The target was the SpoVG family protein of Clostridium tyrobutyricum: MEISNIRIVKRQPVGDRPSKLLAFASVIIDGGIAIHDIRIIRGDKELFLAFPIRVRKNGTRADIVHPINTETRNLLTKAIIDKFREETNEEIASSSGVTSE

The starting antibody Fv, with its heavy chain (HC) and light chain (LC) each numbered sequentially, was: VH: EVQLVESGGDLVKPGGSLKLSCAASGFTISNYWMSWVRQTPDKRLEWVATIDDDGDNTYYPDSVKGRFTISRDNAKNTLYLQMSSLKSEDSAMYYCARPGEDLFAVLEYWGQGTLVTVSA VL: DIVMTQSPSSLTVTAGEKVTMSCTSSQSFDPFHGNGQLVTWYQQKPGQPPKVLIYWASQRESGVPDRFTGSGSGTDFTLTISSVQAEDLAVYYCQNTYQLPVTFGGGTKLELK

Predicted starting complex, target first:
């Protein structure tokens, strides 16, 4: 699986509290499928991804697109998070340790 | 800083009506889904209503559907809960709650609550 | 609806002890289904509203001490306090944050001797 055209849109902070949502990502899979609206989330000790969902009219959740195995999830996570770090030029672990306390 | 202040809790008779308000400050509610959650006297937490950021979609559990209406006034930065046909089991502390920006239904901010008592 | 079942309903312990409480969901949260384990733990101290302690089963909210650990997968989730402090006196709730209707467990009350 080839991941290309990773685009990061950084989110502006809202209010006084550090936001867990850092950015949105878009990618192209195998040169043929675009995925939009992947969220980059600040976790307790690391960054992770939240994949697009839709809330149905009855309140239940519908997944739009997501990895279905660990290998694929790790591949997408590494590619997107590496791109995010390159663009922000920041030490996420140091920032996460300060804000999570 | 984010603050949520509920008001409008009162003692009402069964079958009565009441409108709760939640004044938000430190953020703009038009950017967020908003919820009401109640805590009954036995300390159980029950979700009551959710409204999306522009007000197009509302969600209720069966226990209040048809009797309660969540609404928002984004210009006043205020959330509402209109309650009608009140029953004794509706007696609770009613909390206004906001989810995180990045998290579905995780209720990161809560007000102090407003007490509703339904008694004959 | 997803039913969240907590046990025990109460615990009485001495400060410094390790505490574990459980939350079981009626529906499995597959770690590869969408965004994974959407279970939240709340702490409610006397006279206060609930506050988020752990989100996504294992992620500590900002300002939550390291002694609090969330874990679990599928249907079985736990909250562990490695060394209970006096300020941890509270009721702890788990919540399905997977979908609407959101549902809460019945709570676990932590008391200190």
């Amino acid at each position: 699986m080839e991941i290309s055209n990773i685009r990061i849109v950084k989110r502006q902070p809202v209010g006084d509290r550090p936001s867990k949502l850092l950015a949105f990502a878009s990618v192209i899979i195998d040169g043929g499928i675009a995925i939009h609206d992947i969220r980059i989330i600040r976790g307790d000790k690391e960054l992770f991804l939240a994949f697009p969902i839709r809330v149905r009219k009855n309140g239940t959740r519908a997944d739009i697109v997501h990895p279905i195995n660990t290998e694929t999830r790790n591949l997408l996570t590494k590619a997107i998070i590496d791109k995010f770090r390159e663009e922000t030029n920041e030490e996420i672990a140091s920032s996460s340790g300060v804000t999570s306390e | 800083e984010v603050q949520l202040v509920e008001s409008g809790g009162d003692l009402v008779k069964p079958g009565g009506s009441l409108k709760l308000s939640c004044a938000a400050s430190g953020f703009t509610i038009s950017n967020y889904w908003m919820s009401w959650v109640r805590q009954t006297p036995d300390k159980r937490l029950e979700w009551v209503a959710t409204i999306d950021d522009d007000g197009d979609n509302t969600y209720y559990p069966d226990s209040v559907k048809g009797r309660f209406t969540i609404s928002r006034d984004n210009a006043k930065n205020t959330l509402y809960l209109q309650m009608s046909s009140l029953k004794s089991e509706d007696s609770a502390m009613y909390y206004c709650a906001r989810p995180g920006e990045d998290l579905f239904a995780v209720l990161e901010y809560w007000g102090q609550g407003t007490l509703v008592t339904v008694s004959a | 609806d997803i039913v969240m079942t907590q046990s025990p309903s109460s615990l009485t312990v001495t400060a410094g002890e390790k505490v574990t409480m459980s939350c079981t969901s009626s529906q499995s949260f597959d770690p590869f289904h969408g965004n994974g384990q959407l279970v939240t733990w709340y702490q409610q101290k006397p006279g206060q509203p609930p506050k988020v302690l752990i989100y996504w089963a294992s992620q500590r909210e900002s300002g939550v001490p390291d002694r609090f650990t969330g874990s679990g997968s599928g249907t079985d989730f736990t909250l562990t306090i490695s060394s209970v402090q006096a300020e941890d006196l509270a009721v702890y709730y788990c919540q399905n944050t997977y979908q609407l209707p959101v549902t809460f467990g019945g709570g676990t009350k932590l008391e200190l001797k």

All structures and effects on binding were predicted by computer, and none was measured.

The first mutant combined LC F32T and LC N35Y. LC F32 had rested against target I68, N69 and T70, its backbone hydrogen-bonded to H66, while LC N35 had touched target A50 and bonded to the F51 backbone. The pair was predicted to be harmful, and the starting design remained the running best. Threonine made only a backbone hydrogen bond to target R73, and tyrosine kept A50 but exchanged F51 for R39. The new bonds apparently did not repay the lost contacts.

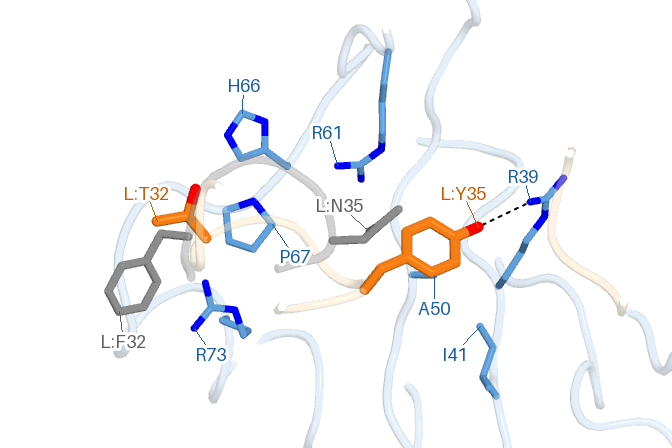
LC F32T and LC N35Y near target R39, A50, H66 and R73, with old side chains gray, new ones orange and target residues blue. Here and below, any dashes link polar atoms that lie close in one sampled model; a bond that most other predictions lack is treated as absent in the text.

HC F104T and LC S62G replaced a ring lying on target I53 and V55 and a serine with no lasting contact. This mutant was predicted to be harmful and was dropped. Threonine only grazed target I53 and R61, and other binder contacts with V55, G59 and R61 disappeared. A small polar side chain probably covered this hydrophobic patch too poorly.

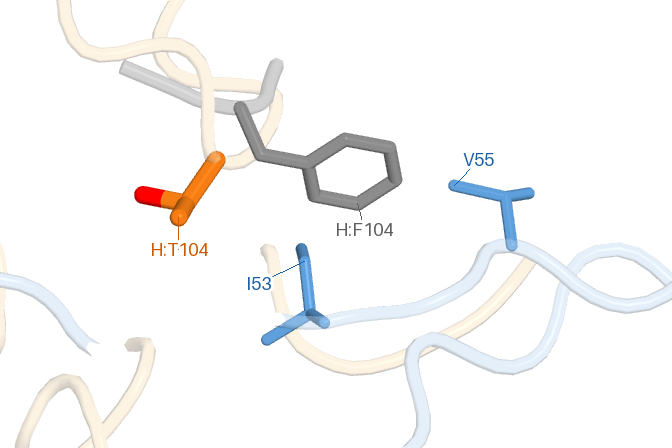
HC F104T beside target I53 and V55.

LC F32N was paired with LC Q59N. The phenylalanine had covered target I68 to T70, and the glutamine had touched target F48 and bonded to the D44 backbone. Predicted to be helpful, both edits entered the running best. LC N32 lay against target N69, while LC N59 kept the backbone bond and settled against G43 and D44. LC R60 also no longer sat close to the like-charged target K45. Compact amides may have suited these loops, though neither edit was tested alone.

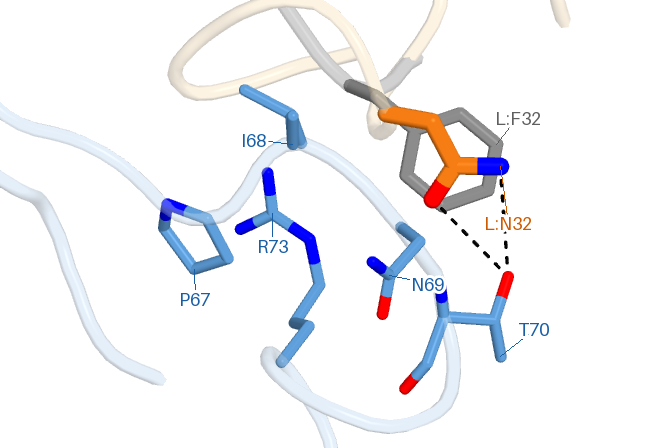
LC F32N near target I68, N69, T70 and R73.

HC Y59W and HC E101N altered a tyrosine then touching target N58 and G59 and a glutamate that formed a salt bridge with target R11 and a hydrogen bond with S19. Their predicted effect was harmful, and neither was kept. Tryptophan reached target V55 and bonded to the R56 and K57 backbones, but asparagine scarcely met R11. Losing the charge pair plausibly outweighed the added contacts.

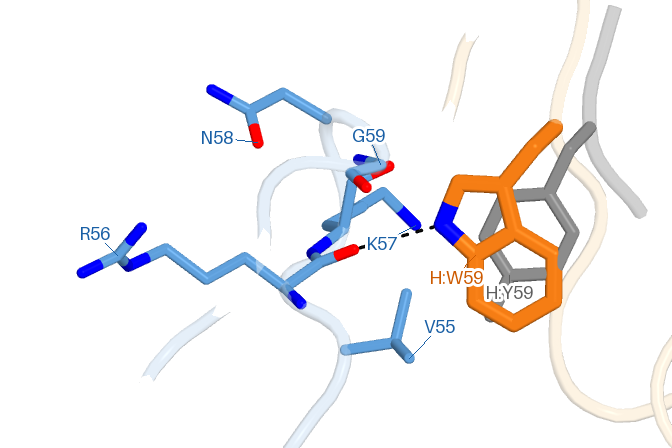
HC Y59W along target V55 to G59.

Two tyrosines became histidines in HC Y32H and LC Y98H. The former had brushed target V14, and the latter had leaned on target R61. The mutant was set aside, as it was predicted to be harmful. HC H32 made no stable contact, LC H98 met target R61 through a backbone hydrogen bond, and HC E101 lost its bond to target S19. The smaller ring may have offered the arginine less surface to lie on.

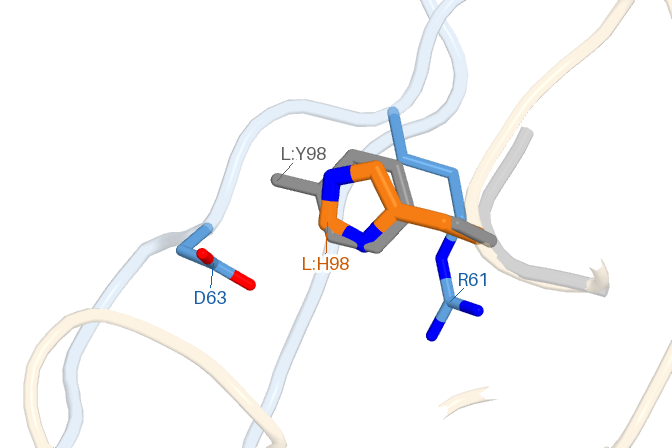
LC Y98H beside target R61 and D63.

LC N59G removed the side chain lying against target G43 and D44, while LC E61D shortened the acid that bridged to target R17 and K20. Together they were predicted to be very harmful and were discarded. No reliable arrangement of the complex emerged, so new contacts could not be read. Aspartate preserves charge but has less reach, which may have mattered alongside the flexibility introduced by glycine.

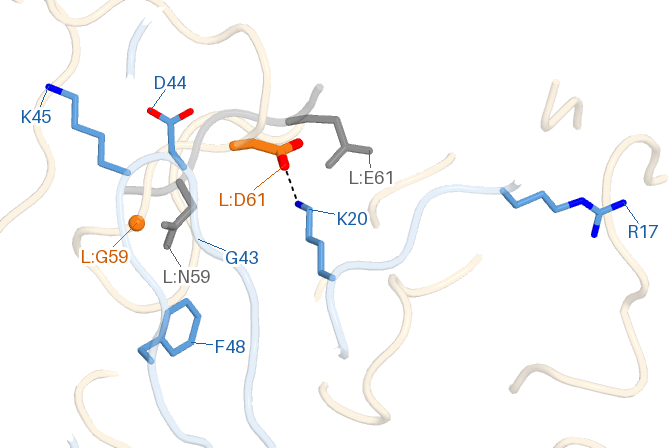
LC E61D and LC N59G near target R17, K20, G43 and D44.

The next mutant carried HC D52N, HC D102G, LC N35G and LC V102L. HC D102 had touched target K20 and L21, and LC N35 had engaged target A50 and F51; the other two had no persistent contact. The set was predicted to be helpful and became the running best. The backbone of HC G102 bonded to target R39, while LC G35 merely skimmed target F48. Elsewhere, LC H33 gained a hydrogen bond to target D63, LC W56 moved from target A50 to I41, and HC Y59 reached target K57. Removing side chains perhaps let the loops resettle, at the cost of some earlier hydrogen bonds, but no single edit could be credited.

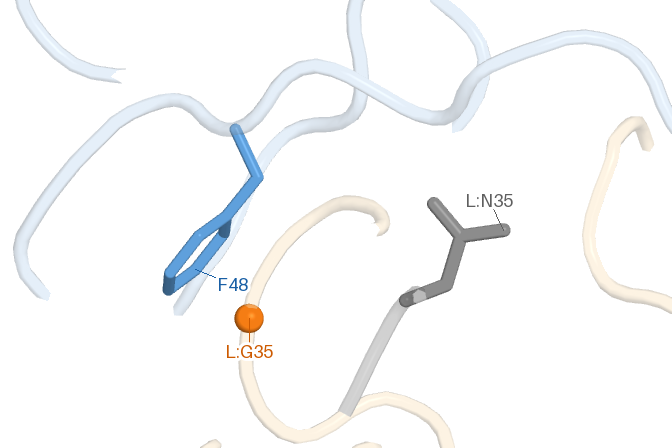
LC N35G near target F48, with the old binder superimposed on the new pose.

HC L103H and LC R60P changed a leucine nestled against target K20 and I41 and an arginine held to target D44 by a salt bridge and a backbone hydrogen bond. The combination was predicted to be strongly harmful and was not retained. The complex could not be modelled with confidence. Proline lacks both the charge and the backbone NH of arginine, and histidine is more polar than leucine, so either edit could have been responsible.

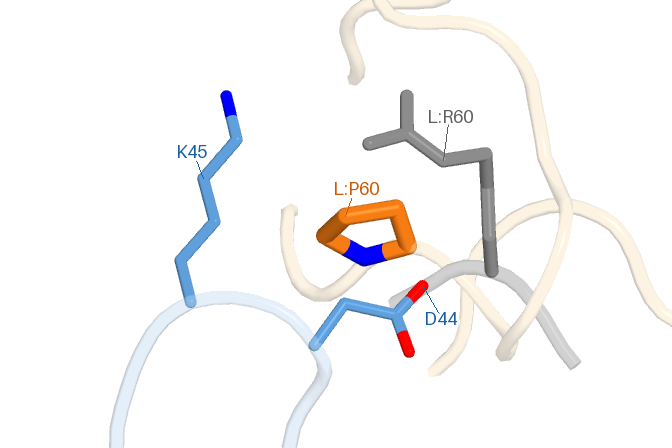
LC R60P beside target D44 and K45.

HC Y59T, HC E101H, HC L103I and LC P31L came together. In that order, the old residues had covered target V55, K57 and G59, paired with R11, touched K20 and I41, and made a backbone bond to R73. This set, predicted to be very harmful, left the running best unchanged. It gave no dependable pose, leaving the loss of an aromatic surface and an acid as plausible but unseparated causes.

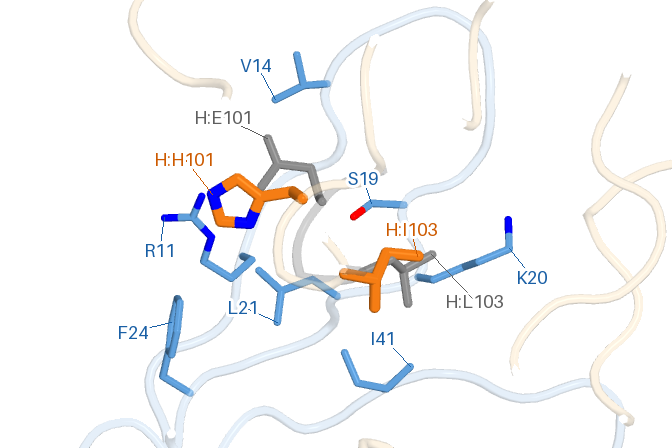
HC E101H and HC L103I overlaid on the earlier pose, near target R11, K20, L21 and I41.

Another mutant joined HC E101I to LC D30S, LC N32W and LC Q37Y. The glutamate had bridged to target R11, and the asparagine had touched target I68 and N69 while bonding to R73 and the I68 backbone. LC D30 had only brushed target H66, and LC Q37 had no regular partner. The predicted effect was severely harmful, and all four were dropped. With the binder's placement uncertain, one could only infer that greasy or bulky groups were poor substitutes for polar contacts.

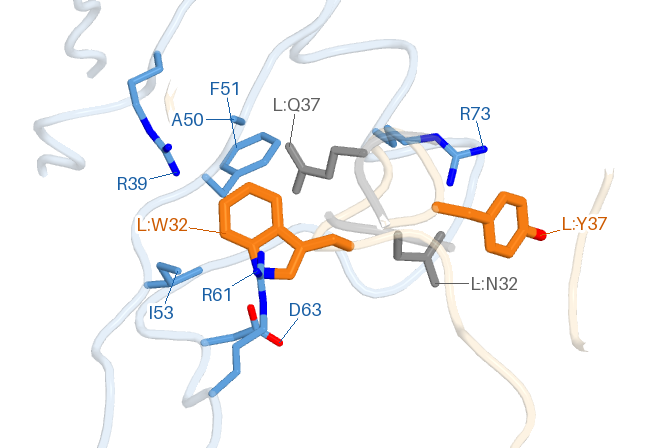
LC N32W and LC Q37Y overlaid on the earlier pose, near target R39, F51, R61 and R73.

HC Y59W returned, this time with HC Y109F. The tyrosine at HC 59 had lain across target V55, K57 and G59, and that at HC 109 against target R17. These edits were predicted to be harmful and were not adopted. Tryptophan again bonded to the target R56 and K57 backbones, and phenylalanine kept R17, but binder contacts with target D16, G43 and I68 were lost elsewhere. The larger ring may have nudged the binder out of register; in neither pairing did its extra bonds bring a net gain.

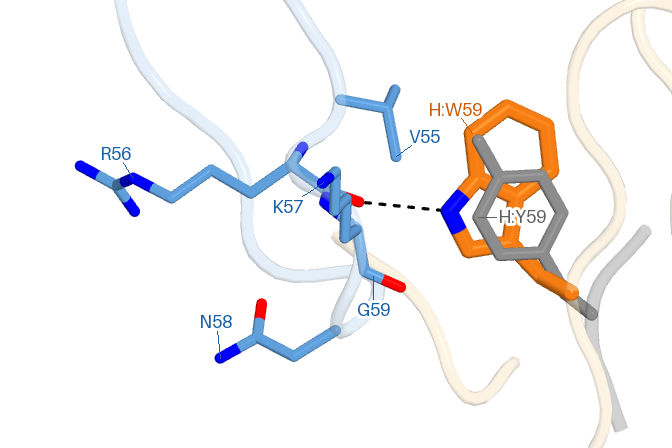
HC Y59W near target V55, R56, K57 and G59.

HC N31S, made alone, changed a residue with no sustained target contact. It was predicted to be harmless, with no clear benefit, so the running best stood. Serine likewise found no partner. Contacts elsewhere with target D16 and G43 lapsed, suggesting that those particular interactions counted for little.

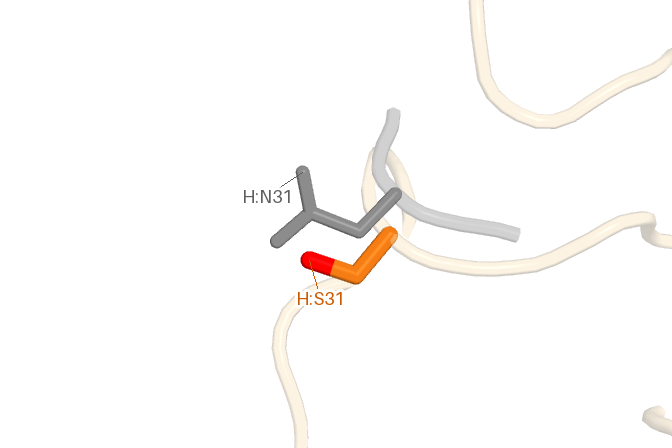
HC N31S, with no target residue near enough to be drawn.

HC G102I and LC N32D replaced the glycine whose backbone bonded to target R39 and the asparagine that bonded to target R73 and the I68 backbone. The pair was predicted to be highly harmful and was rejected. No trustworthy pose was found. Branched isoleucine may have crowded or strained its loop, while aspartate, although complementary in charge to arginine, cannot donate a side-chain hydrogen bond as asparagine can.

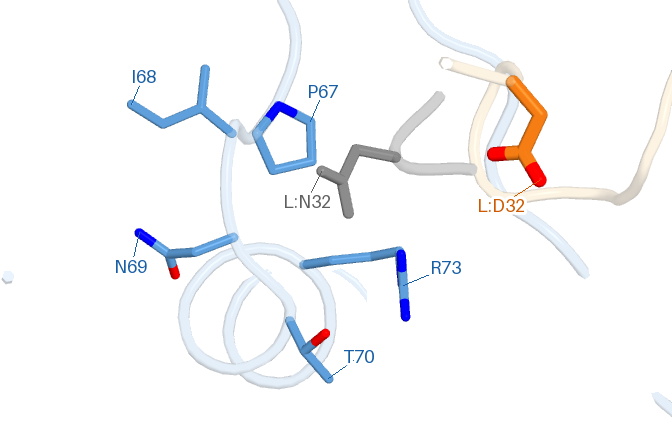
LC N32D overlaid on the earlier pose, near target I68, N69, T70 and R73.

In HC F104M and LC R60K, the residues exchanged were a ring resting on target V55 and the arginine paired with target D44. Although chemically conservative, the edits were predicted to be very harmful and went no further. The modelled complex was too uncertain to show why. Possibly shape mattered, since methionine lacks a rigid flat face and lysine lacks arginine's forked set of hydrogen-bond donors.

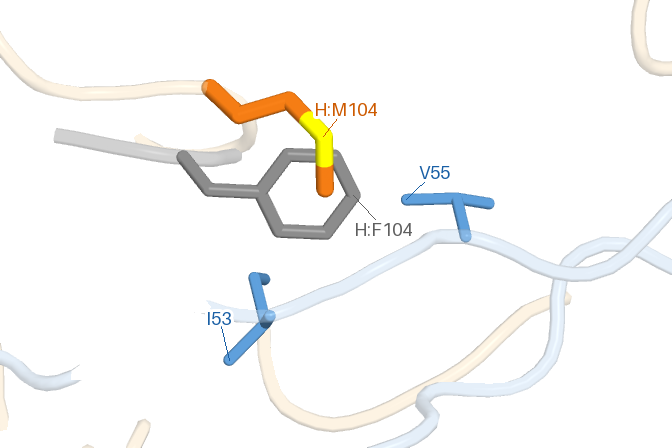
HC F104M overlaid on the earlier pose, beside target I53 and V55.

HC A105F and LC L38P altered two residues that had made no consistent contact with the target. This mutant was predicted to be helpful and took over as the running best. Phenylalanine just grazed target V55, proline had no partner, and LC H33 lost its bond to target D63. The contacts did not explain the gain, which might have come from loop shape or packing within the antibody.

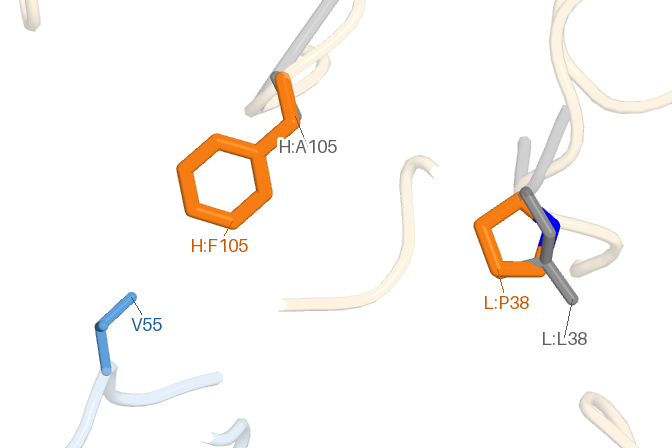
HC A105F and LC L38P, shown with target V55.

HC G100A added a methyl group where glycine had no steady hold on the target. On its own the edit was predicted to be helpful, and it was carried forward. Alanine fitted against target K20, and HC E108 gained contact with target R17, although HC E101 lost some contact with target S19 and LC N32 its bond to the target I68 backbone. The methyl probably filled a small gap and may also have steadied the loop.

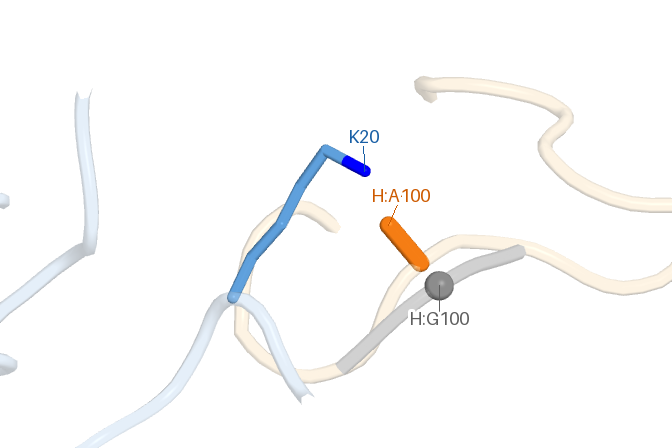
HC G100A beside target K20.

HC W33Q and LC G34S changed a tryptophan lying on target V55 and a glycine whose backbone bonded to target R61. The predicted result was harmful, so both old residues stayed. Glutamine found no lasting contact, and serine only brushed target L49, A50, F51 and R61. Contacts gained elsewhere with target K20 and H66 seemingly could not replace the aromatic cover and the backbone bond.

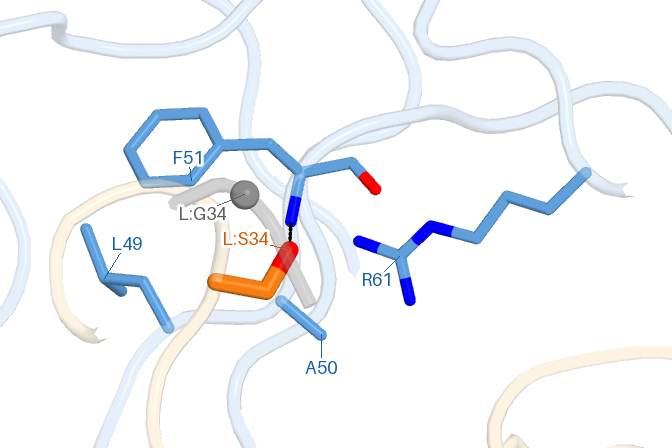
LC G34S near target L49, A50, F51 and R61, with the old binder superimposed on the new pose.

HC A100K and LC S58P replaced the alanine against target K20 and a serine at the fringe of target D44. They were predicted to be very harmful and were not kept. The new lysine sat close to target K20, proline made no stable contact, and the binder shifted. HC E108 lost its salt bridge to target K20, and both it and HC Y109 left target R17. Charge repulsion was a likely cause, though proline may have contributed.

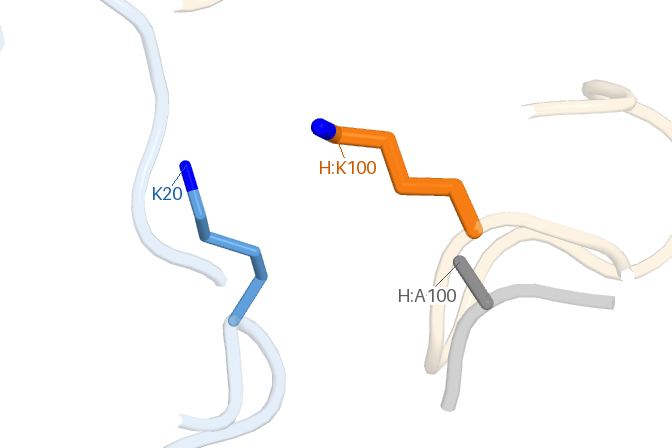
HC A100K beside target K20.

The best design overall carried HC D52N, G100A, D102G and A105F with LC F32N, N35G, L38P, Q59N and V102L, a set predicted to be very helpful relative to the start. Its sequence was: VH: EVQLVESGGDLVKPGGSLKLSCAASGFTISNYWMSWVRQTPDKRLEWVATINDDGDNTYYPDSVKGRFTISRDNAKNTLYLQMSSLKSEDSAMYYCARPAEGLFFVLEYWGQGTLVTVSA VL: DIVMTQSPSSLTVTAGEKVTMSCTSSQSFDPNHGGGQPVTWYQQKPGQPPKVLIYWASNRESGVPDRFTGSGSGTDFTLTISSVQAEDLAVYYCQNTYQLPLTFGGGTKLELK

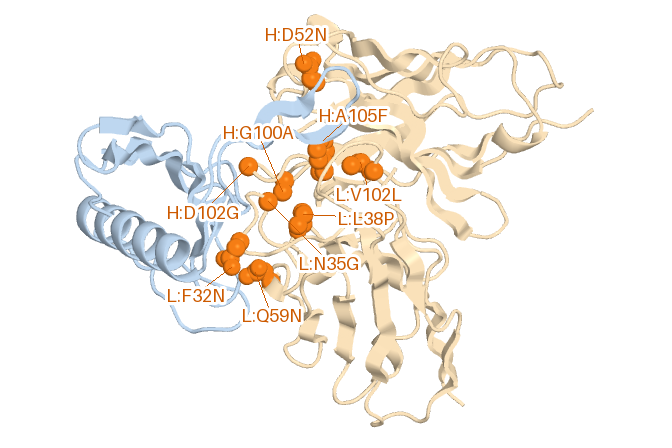
The whole final complex, with the target pale blue, the binder pale orange and side chains that differ from the start as orange spheres.

The predictions favored a binder that met the target's basic R11, R17 and K20 with glutamates at HC 101, HC 108 and LC 61, and target D44 with arginine at LC 60. They favored aromatic cover for target I53 and V55 from HC W33, Y59 and F104, and for target F48 from LC Y55 and W56, with HC L103 on target I41 and LC Y98 on target R61. Small residues completed the fit: asparagines at LC 32 and LC 59 for hydrogen bonds near target T70 and D44, glycines at HC 102, LC 34 and LC 35, and alanine at HC 100 against target K20. Only that alanine's benefit was isolated, so the other preferences rested on modelled contacts and combined edits.

The predictions disfavored mutants that put a positive charge beside target K20, removed or shortened a salt-bridging side chain, gave up the rings over target I53 and V55, or brought large side chains into the small loop positions. Neither extra hydrogen bonds nor a chemically similar replacement was enough to ensure that predicted binding was preserved.